# A nanobody against 6-carboxy-5,6,7,8-tetrahydropterin synthase

The binder covered a patch of helices, strands and loops on 6-carboxy-5,6,7,8-tetrahydropterin synthase from the PVC group, where nonpolar side chains lay beside charged ones. All structures and binding effects here were model predictions, and experiments might show otherwise.

Target sequence: MKISKEFDWEMAHRLLDHESGCRNMHGHSYRMELEIEGEPDESGMIVDFDQVSKILRPLIAELDHSFLCDERDAVLIAFLREQDMKHKVVPFRTTVENLCTYFAGHLQTALAPISNVQGFSMRIYETARNSAVVDVKLREE

Starting nanobody: QVQLVESGGALVQPGGSLRLSCAASGFTFNFNIIRWYRQAPGKEREWVAGMFVGSRSTSYEDSVKGRFTISRDDARNTVYLQMNSLKPEDTAVYYCNVELPVDYWGQGTQVTVSS

Here is the predicted structure of the unmutated complex.
């Protein structure tokens, strides 16, 4: 059985050493589609939607209306710190693939103790038509 | 309880090598952001190297690029910083950090590069 939940946030970034317009600072309206697979427990739930929100909303709040910076981008980071602008620094190129993997890793850690959860599929859209998806198995069978 | 323990700091001559270890307990490294920082006397703590375990992405501060390598040993739940071609300016206390999603820090290990 599967349950689903959606999240969204506004975030800016740039891709270092990119040959296209993505090397400039720009923003996206990100959207996450999460699908959790498992067996309902004795309460009739796979997992409580409020529990899923408690895992993901703090991470989203850190990124919402913020800049996501590659740690190699010393110039941007110095500017944002000088101007006291909200930002987060990460050791990866800020592609939607890496962002999706980042969120999926946190969710995997949080859901691993929940025995009736089998896995999940997480999709993050950076535009209406462009997305990355990560599928995670928590149980071998 | 999450704990990080750094080890491997020593006194070495310029041009020498060291491997620092960061052993984790209370969690297993998986899809984590792991970083090494250093702090020299009278200076602010500075970022040295980072790894995103989920995509095997690594990044390095410019002055250590090509000399330092961050790596992971899954079997030992340990992250390493291999430091080659050491210079006196690399002298610092080195700290391991993990994001879960809050930051956890080790106590640090002293690296001294001097003749």
């Amino acid at each position: 059985m599967k349950i689903s939940k959606e999240f969204d946030w506004e975030m800016a970034h740039r891709l270092l050493d990119h040959e296209s317009g993505c090397r400039n600072m720009h923003g996206h309206s990100y959207r996450m589609e999460l699908e959790i697979e498992g067996e309902p427990d004795e309460s009739g739930m796979i997992v409580d939607f409020d529990q899923v929100s408690k895992i993901l909303r703090p991470l989203i709040a850190e990124l919402d209306h913020s800049f996501l910076c590659d740690e190699r981008d010393a110039v941007l980071i110095a500017f944002l710190r000088e101007q006291d602008m909200k930002h987060k620094v990460v050791p990866f190129r800020t592609t939607v693939e890496n962002l999706c993997t980042y969120f999926a890793g946190h969710l995997q850690t949080a859901l691993a103790p929940i025995s009736n959860v089998q896995g999940f599929s997480m999709r993050i859209y950076e535009t209406a038509r462009n997305s990355a998806v990560v599928d995670v198995k928590l149980r071998e069978e | 309880q999450v704990q990080l323990v750094e080890s491997g700091g020593a006194l070495v001559q310029p041009g020498g090598s060291l491997r620092l270890s960061c052993a984790a307990s209370g969690f297993t490294f998986n899809f984590n952001i792991i970083r090494w920082y250093r702090q020299a006397p009278g200076k602010e703590r500075e970022w040295v190297a980072g790894m995103f375990v989920g995509s095997r992405s690594t990044s390095y501060e410019d002055s250590v690029k090509g000399r330092f390598t961050i790596s992971r040993d899954d079997a030992r739940n340990t992250v390493y910083l291999q430091m080659n071609s050491l210079k006196p300016e690399d002298t610092a206390v080195y700290y391991c950090n993990v994001e879960l999603p809050v930051d956890y820090w080790g106590q640090g290990t002293q690296v001294t590069v001097s003749s």

Residues were numbered sequentially along each chain, without an antibody numbering scheme. Each design was made from, and compared with, the template: the best binder up to that point.

## 1. I33R and S57R

Against the target, the I33R and S57R variant was predicted to perform far worse than the template. Binder I33 in CDR1 had rested against target V90, P91 and Y102, and S57 in CDR2 against target F92. The variant could not be placed reliably. Long, charged arginines probably suited these nonpolar surroundings poorly, though neither could be blamed individually.

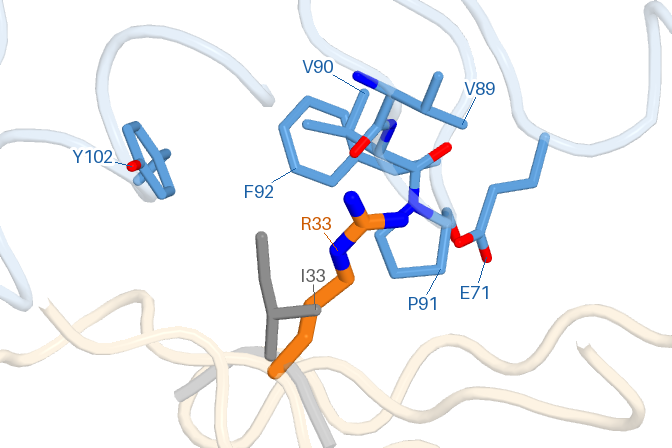
I33R overlaid on the template's pose, with the old side chain gray, the new one orange, and target residues including V90, P91 and Y102 blue. The close-ups each come from a single predicted structure, whose polar contacts are dashed; the discussion ignores those that don't recur across predictions.

## 2. G50Q

When G50Q was applied, predicted binding went down sharply. Binder G50 in CDR2 had only grazed target E71 and P91, and with glutamine the binding position became uncertain. Glycine has no side chain, so its light contact may have concealed a tight space.

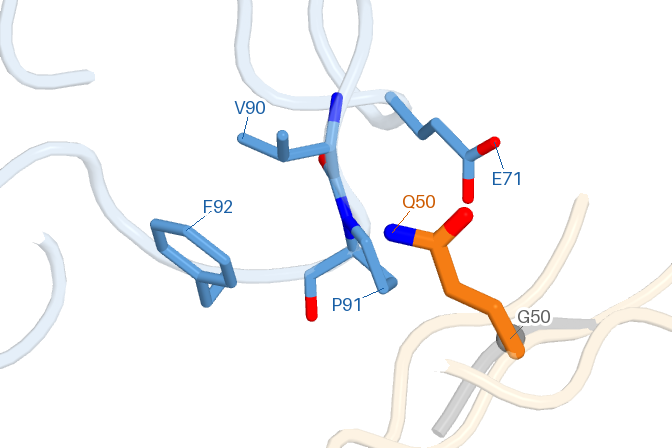
G50Q overlaid on the template's pose, near target E71 and P91.

## 3. P101L

Following P101L, the binder was expected to bind about as tightly as the template. Proline in CDR3 had leaned on target L59, whereas leucine only brushed target I55, H106 and A110. The backbone of binder L100 gained a hydrogen bond to H106, perhaps offsetting the lost packing. The template kept proline.

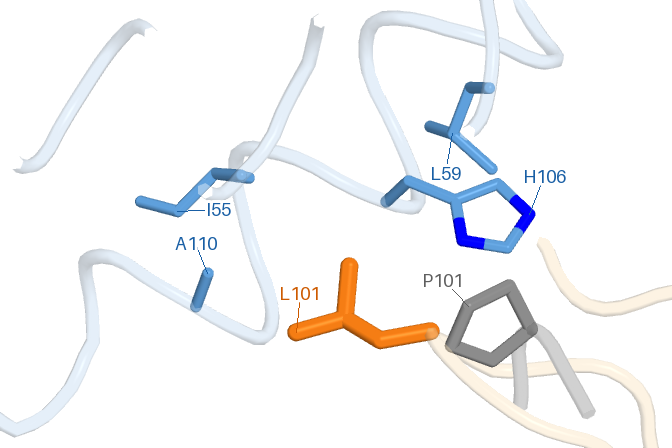
P101L with target I55, L59, H106 and A110.

## 4. E99V

With E99V, modelled binding got much worse. Binder E99 in CDR3 had formed a salt bridge with target K88 and a hydrogen bond with target Y102, despite lying near the like-charged target E62. Valine can make neither bond, and no dependable complex emerged. Those attractions apparently mattered more than any relief from repulsion.

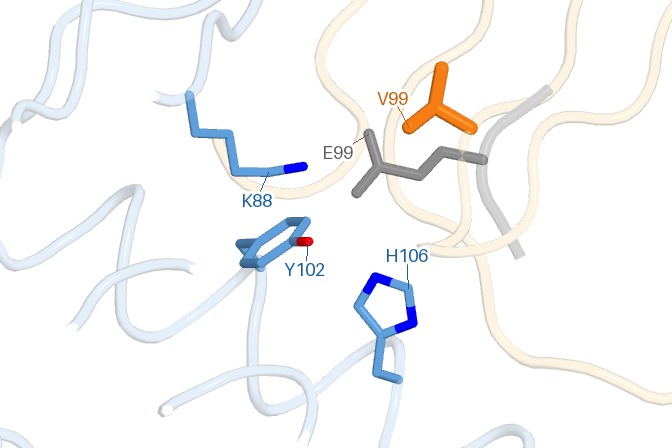
E99V overlaid on the template's pose, near target K88, Y102 and H106.

## 5. I33V and E99D

The variant carrying I33V and E99D performed worse than the template in the prediction, and its placement was uncertain. Both substitutions preserved chemistry but removed a carbon. Valine may have fallen short of target V90, P91 and Y102, or aspartate of target K88 and Y102; the two effects could not be separated.

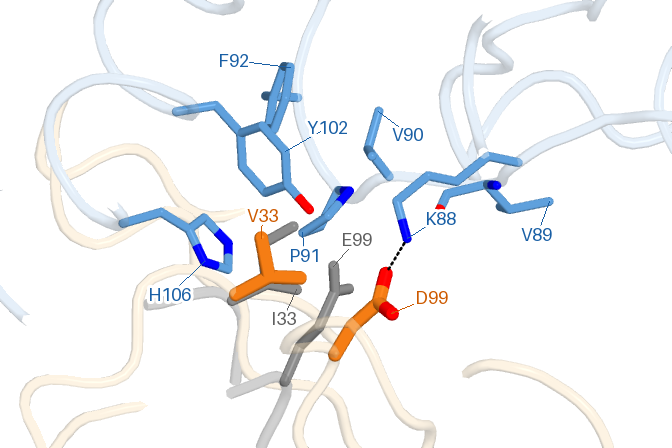
I33V and E99D with target residues including K88, V90, P91 and Y102.

## 6. I33F

Once I33F was introduced, computed binding fell steeply. Isoleucine's fit against target V90, P91 and Y102 gave way to an unreliable pose. Phenylalanine is also hydrophobic, so the likely problem was the size and shape of its rigid ring.

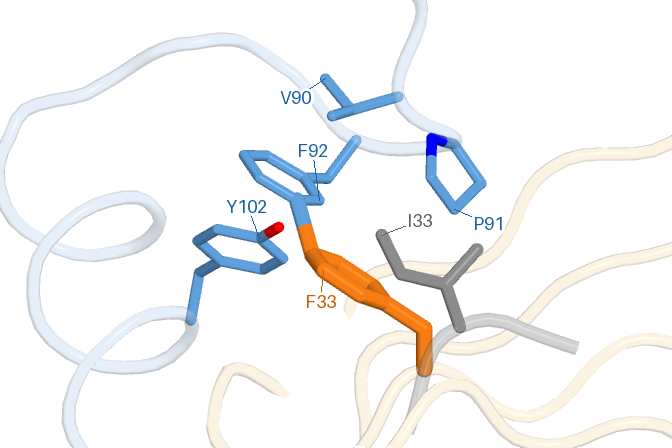
I33F with target V90, P91, F92 and Y102.

## 7. G50V

After G50V, the binder was predicted to hold the target far less tightly, with no settled arrangement. Both polar glutamine and nonpolar valine had now been costly here. This suggested little room beside target E71 and P91, or a need for glycine's backbone flexibility.

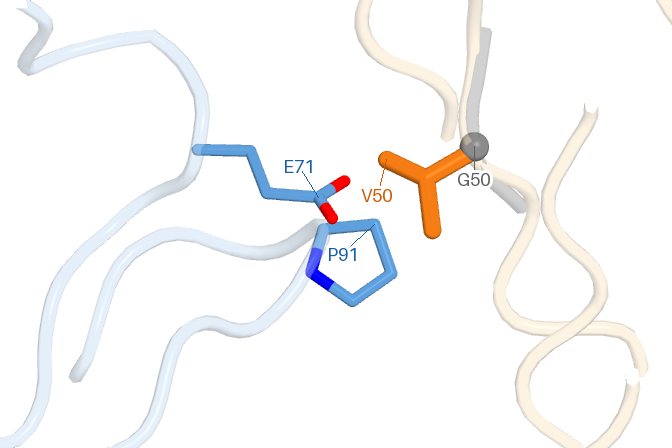
G50V overlaid on the template's pose, near target E71 and P91.

## 8. S57D

As for S57D, predicted binding stayed about where it was. Aspartate kept serine's contact with target F92, added salt bridges to target R72 and R93, and hydrogen-bonded to target N98 and the R93 backbone. The cost of stripping water from charged groups may have cancelled these gains. Serine was retained.

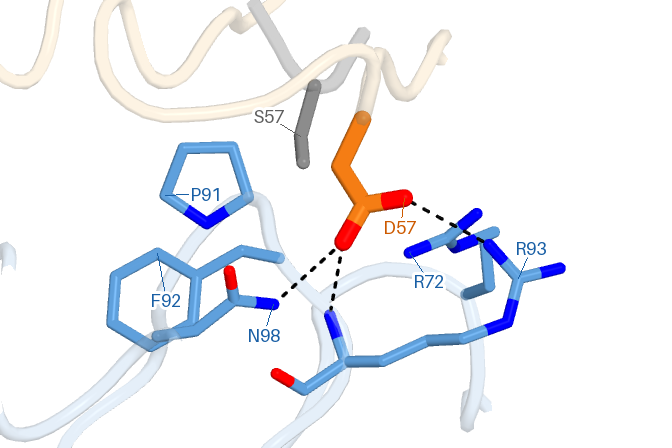
S57D with target R72, P91, F92, R93 and N98.

## 9. S55E

Against the target, S55E was computed to perform on par with the template. Serine and glutamate at this CDR2 position both made only glancing contact with target N98, so the new charge seemed to find no partner. Binder L100 gained contact with target T109, but the substitution was not carried forward.

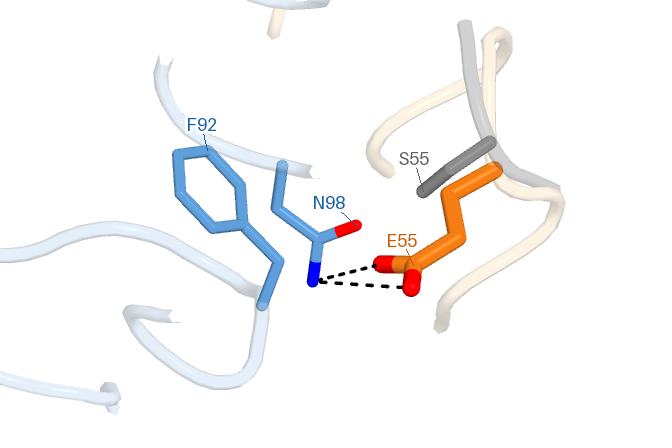
S55E with target F92 and N98.

## 10. R35H

With R35H applied, expected binding dropped heavily. Binder R35, at the end of CDR1, had made a salt bridge to target E71 and a hydrogen bond to the backbone of target V89. The variant had no trustworthy pose. Histidine, shorter and mostly neutral, probably lacked both the reach and the charge required.

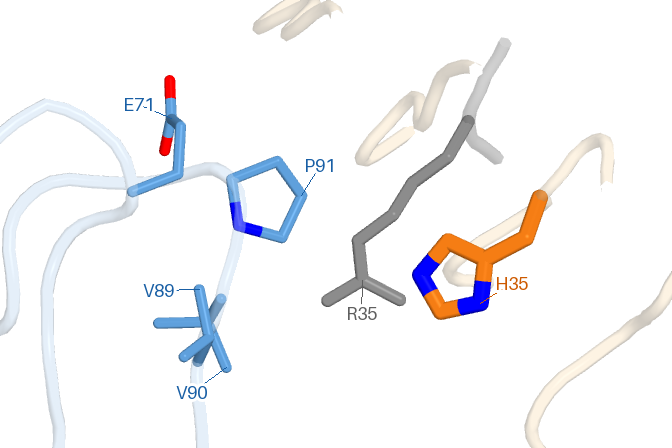
R35H with target E71, V89, V90 and P91.

## 11. F52H

Following F52H, the binder was modelled as binding much less tightly. Binder F52 in CDR2 had nestled against target F92, T101 and Y102, whereas the variant's position was unresolved. Histidine kept an aromatic ring, but its polarity likely suited this largely hydrophobic patch poorly.

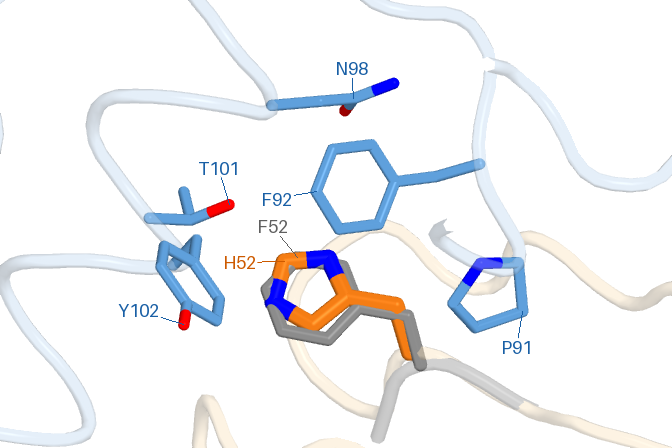
F52H with target residues including F92, T101 and Y102.

## 12. N30Q

When it came to N30Q, predicted binding was essentially unchanged. Asparagine in CDR1 had skimmed target Q108 and T109, and glutamine skimmed only Q108. Lengthening an amide at the rim apparently mattered little, and the starting sequence remained the template.

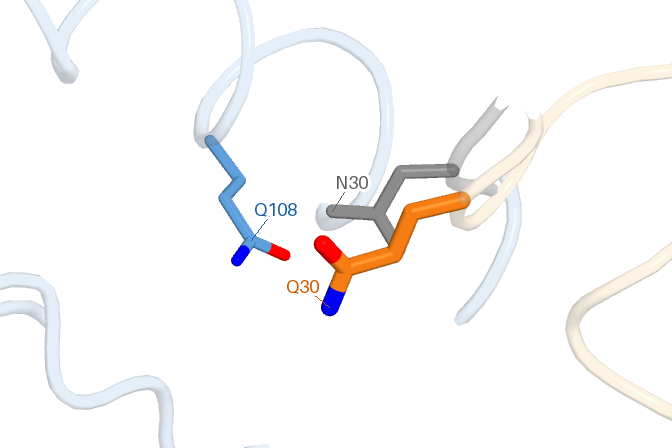
N30Q beside target Q108.

## 13. N32L and P101F

The variant with N32L and P101F was predicted to perform far better than the template, and replaced it. Binder N32 in CDR1 had lacked a steady partner, but leucine settled against target G105 and H106. Binder F101 kept proline's contact with target L59, reached target I55 and H106, and hydrogen-bonded to H106 through its backbone.

Binder F29 and L100 also gained contact with target T109, while binder F31 left target T101 and G105, and binder I33 left target V90. Broader hydrophobic coverage of the helices plausibly explained the gain, though neither substitution was tested alone.

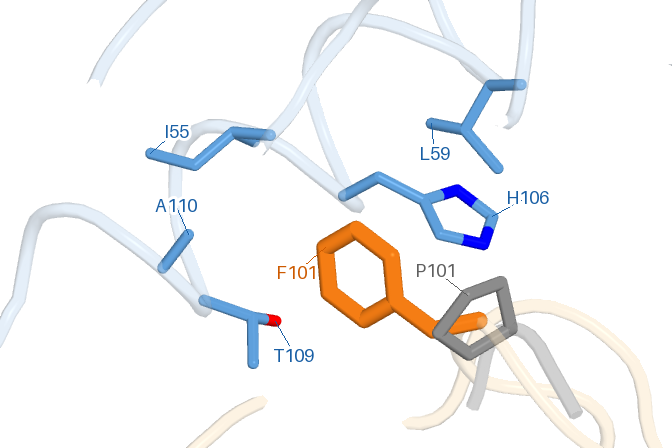
P101F with target I55, L59, H106, T109 and A110.

## 14. F31L

When F31L was applied to this template, modelled binding went up, and the substitution was kept. Neither side chain at this CDR1 position touched the target consistently, and binder S57 lost its contact with target F92. The contacts did not explain the improvement.

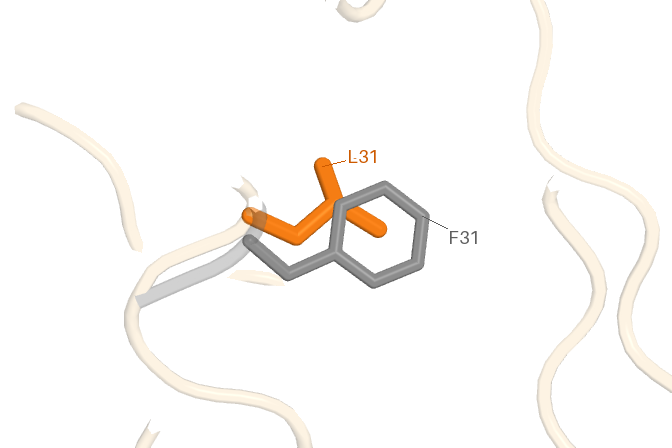
F31L, with no target residue close enough to be drawn.

## 15. F52M

After F52M, the binder was expected to bind more tightly, and this design became the template. Methionine met the same target residues as phenylalanine had in the preceding template: F92, N98, T101 and Y102. Binder R35 additionally came against target P91. Less polar than histidine and more flexible than phenylalanine, methionine may have moulded better to the patch.

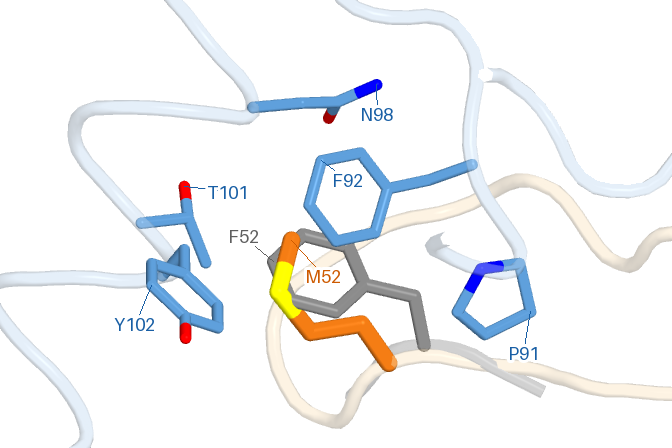
F52M with target P91, F92, N98, T101 and Y102.

## 16. M52F and F101L

With M52F and F101L, computed binding got much worse. Binder position 52 kept its partners, but L101 only lay against target H106, losing target I55, L59 and the backbone hydrogen bond. Binder R35, W47 and L100 lost packing against target P91, R72 and H106, respectively.

New hydrogen bonds from binder S57 to the target P91 backbone and from binder E99 to target Y102 did not compensate. Undoing F52M and shrinking residue 101 probably both contributed, and neither change was kept.

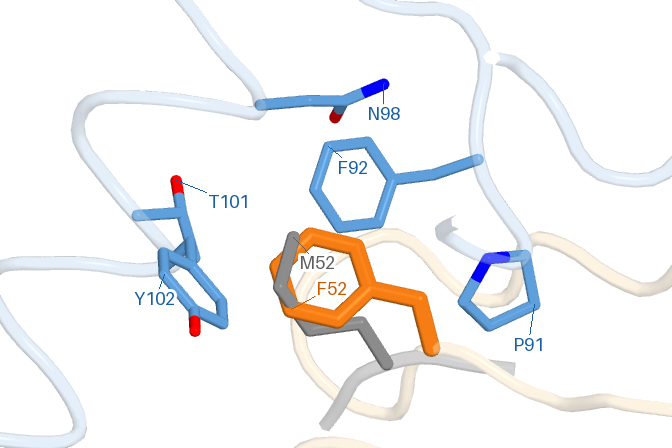
M52F with target P91, F92, N98, T101 and Y102.

## 17. I33Q

Against the target, the I33Q variant was predicted to perform far worse than the template. Isoleucine had still been seated against target P91 and Y102, and glutamine left the pose in doubt. Together with the earlier substitutions here, this suggested that the site needed both nonpolar character and a particular shape.

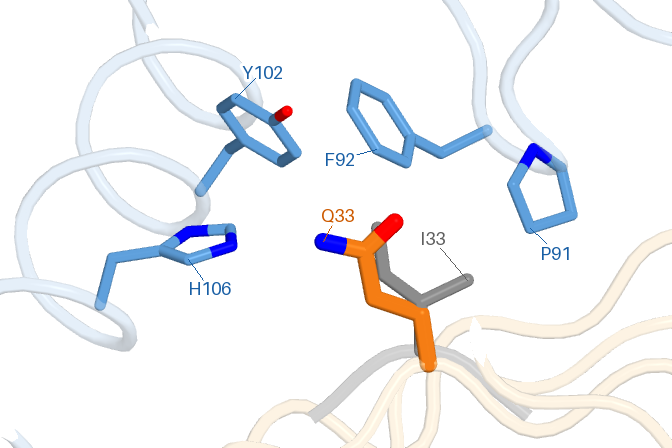
I33Q overlaid on the template's pose, near target P91, F92, Y102 and H106.

## What the predictions favored

Design 15 was the best overall, carrying F31L, N32L, F52M and P101F. Its interface was modelled with confidence, and its predicted binding was far better than that of the starting nanobody.

Final sequence: QVQLVESGGALVQPGGSLRLSCAASGFTFNLLIIRWYRQAPGKEREWVAGMMVGSRSTSYEDSVKGRFTISRDDARNTVYLQMNSLKPEDTAVYYCNVELFVDYWGQGTQVTVSS

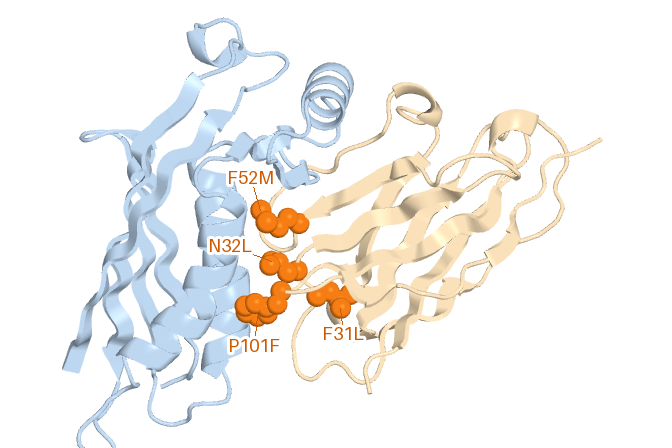
The final complex, with the target pale blue, the binder pale orange and side chains that differ from the start as orange spheres.

The predictions favored hydrophobic coverage of the target's helices, with binder L32 against G105 and H106, F101 against I55, L59 and H106, and F29 and L100 against T109. Around target P91, F92 and Y102, they preferred isoleucine at binder position 33, flexible methionine at 52 and glycine at 50. Leucine was favored at binder position 31, for unclear reasons.

Long, charged side chains appeared to anchor the interface, with binder R35 paired to target E71 and binder E99 to target K88. The changes to avoid were shortening or neutralizing those anchors, adding bulk at binder position 50, and putting an aromatic ring at 33 or polar groups at 33 or 52. Polar substitutions N30Q, S55E and S57D were tolerated but brought no predicted gain, even when they added bonds.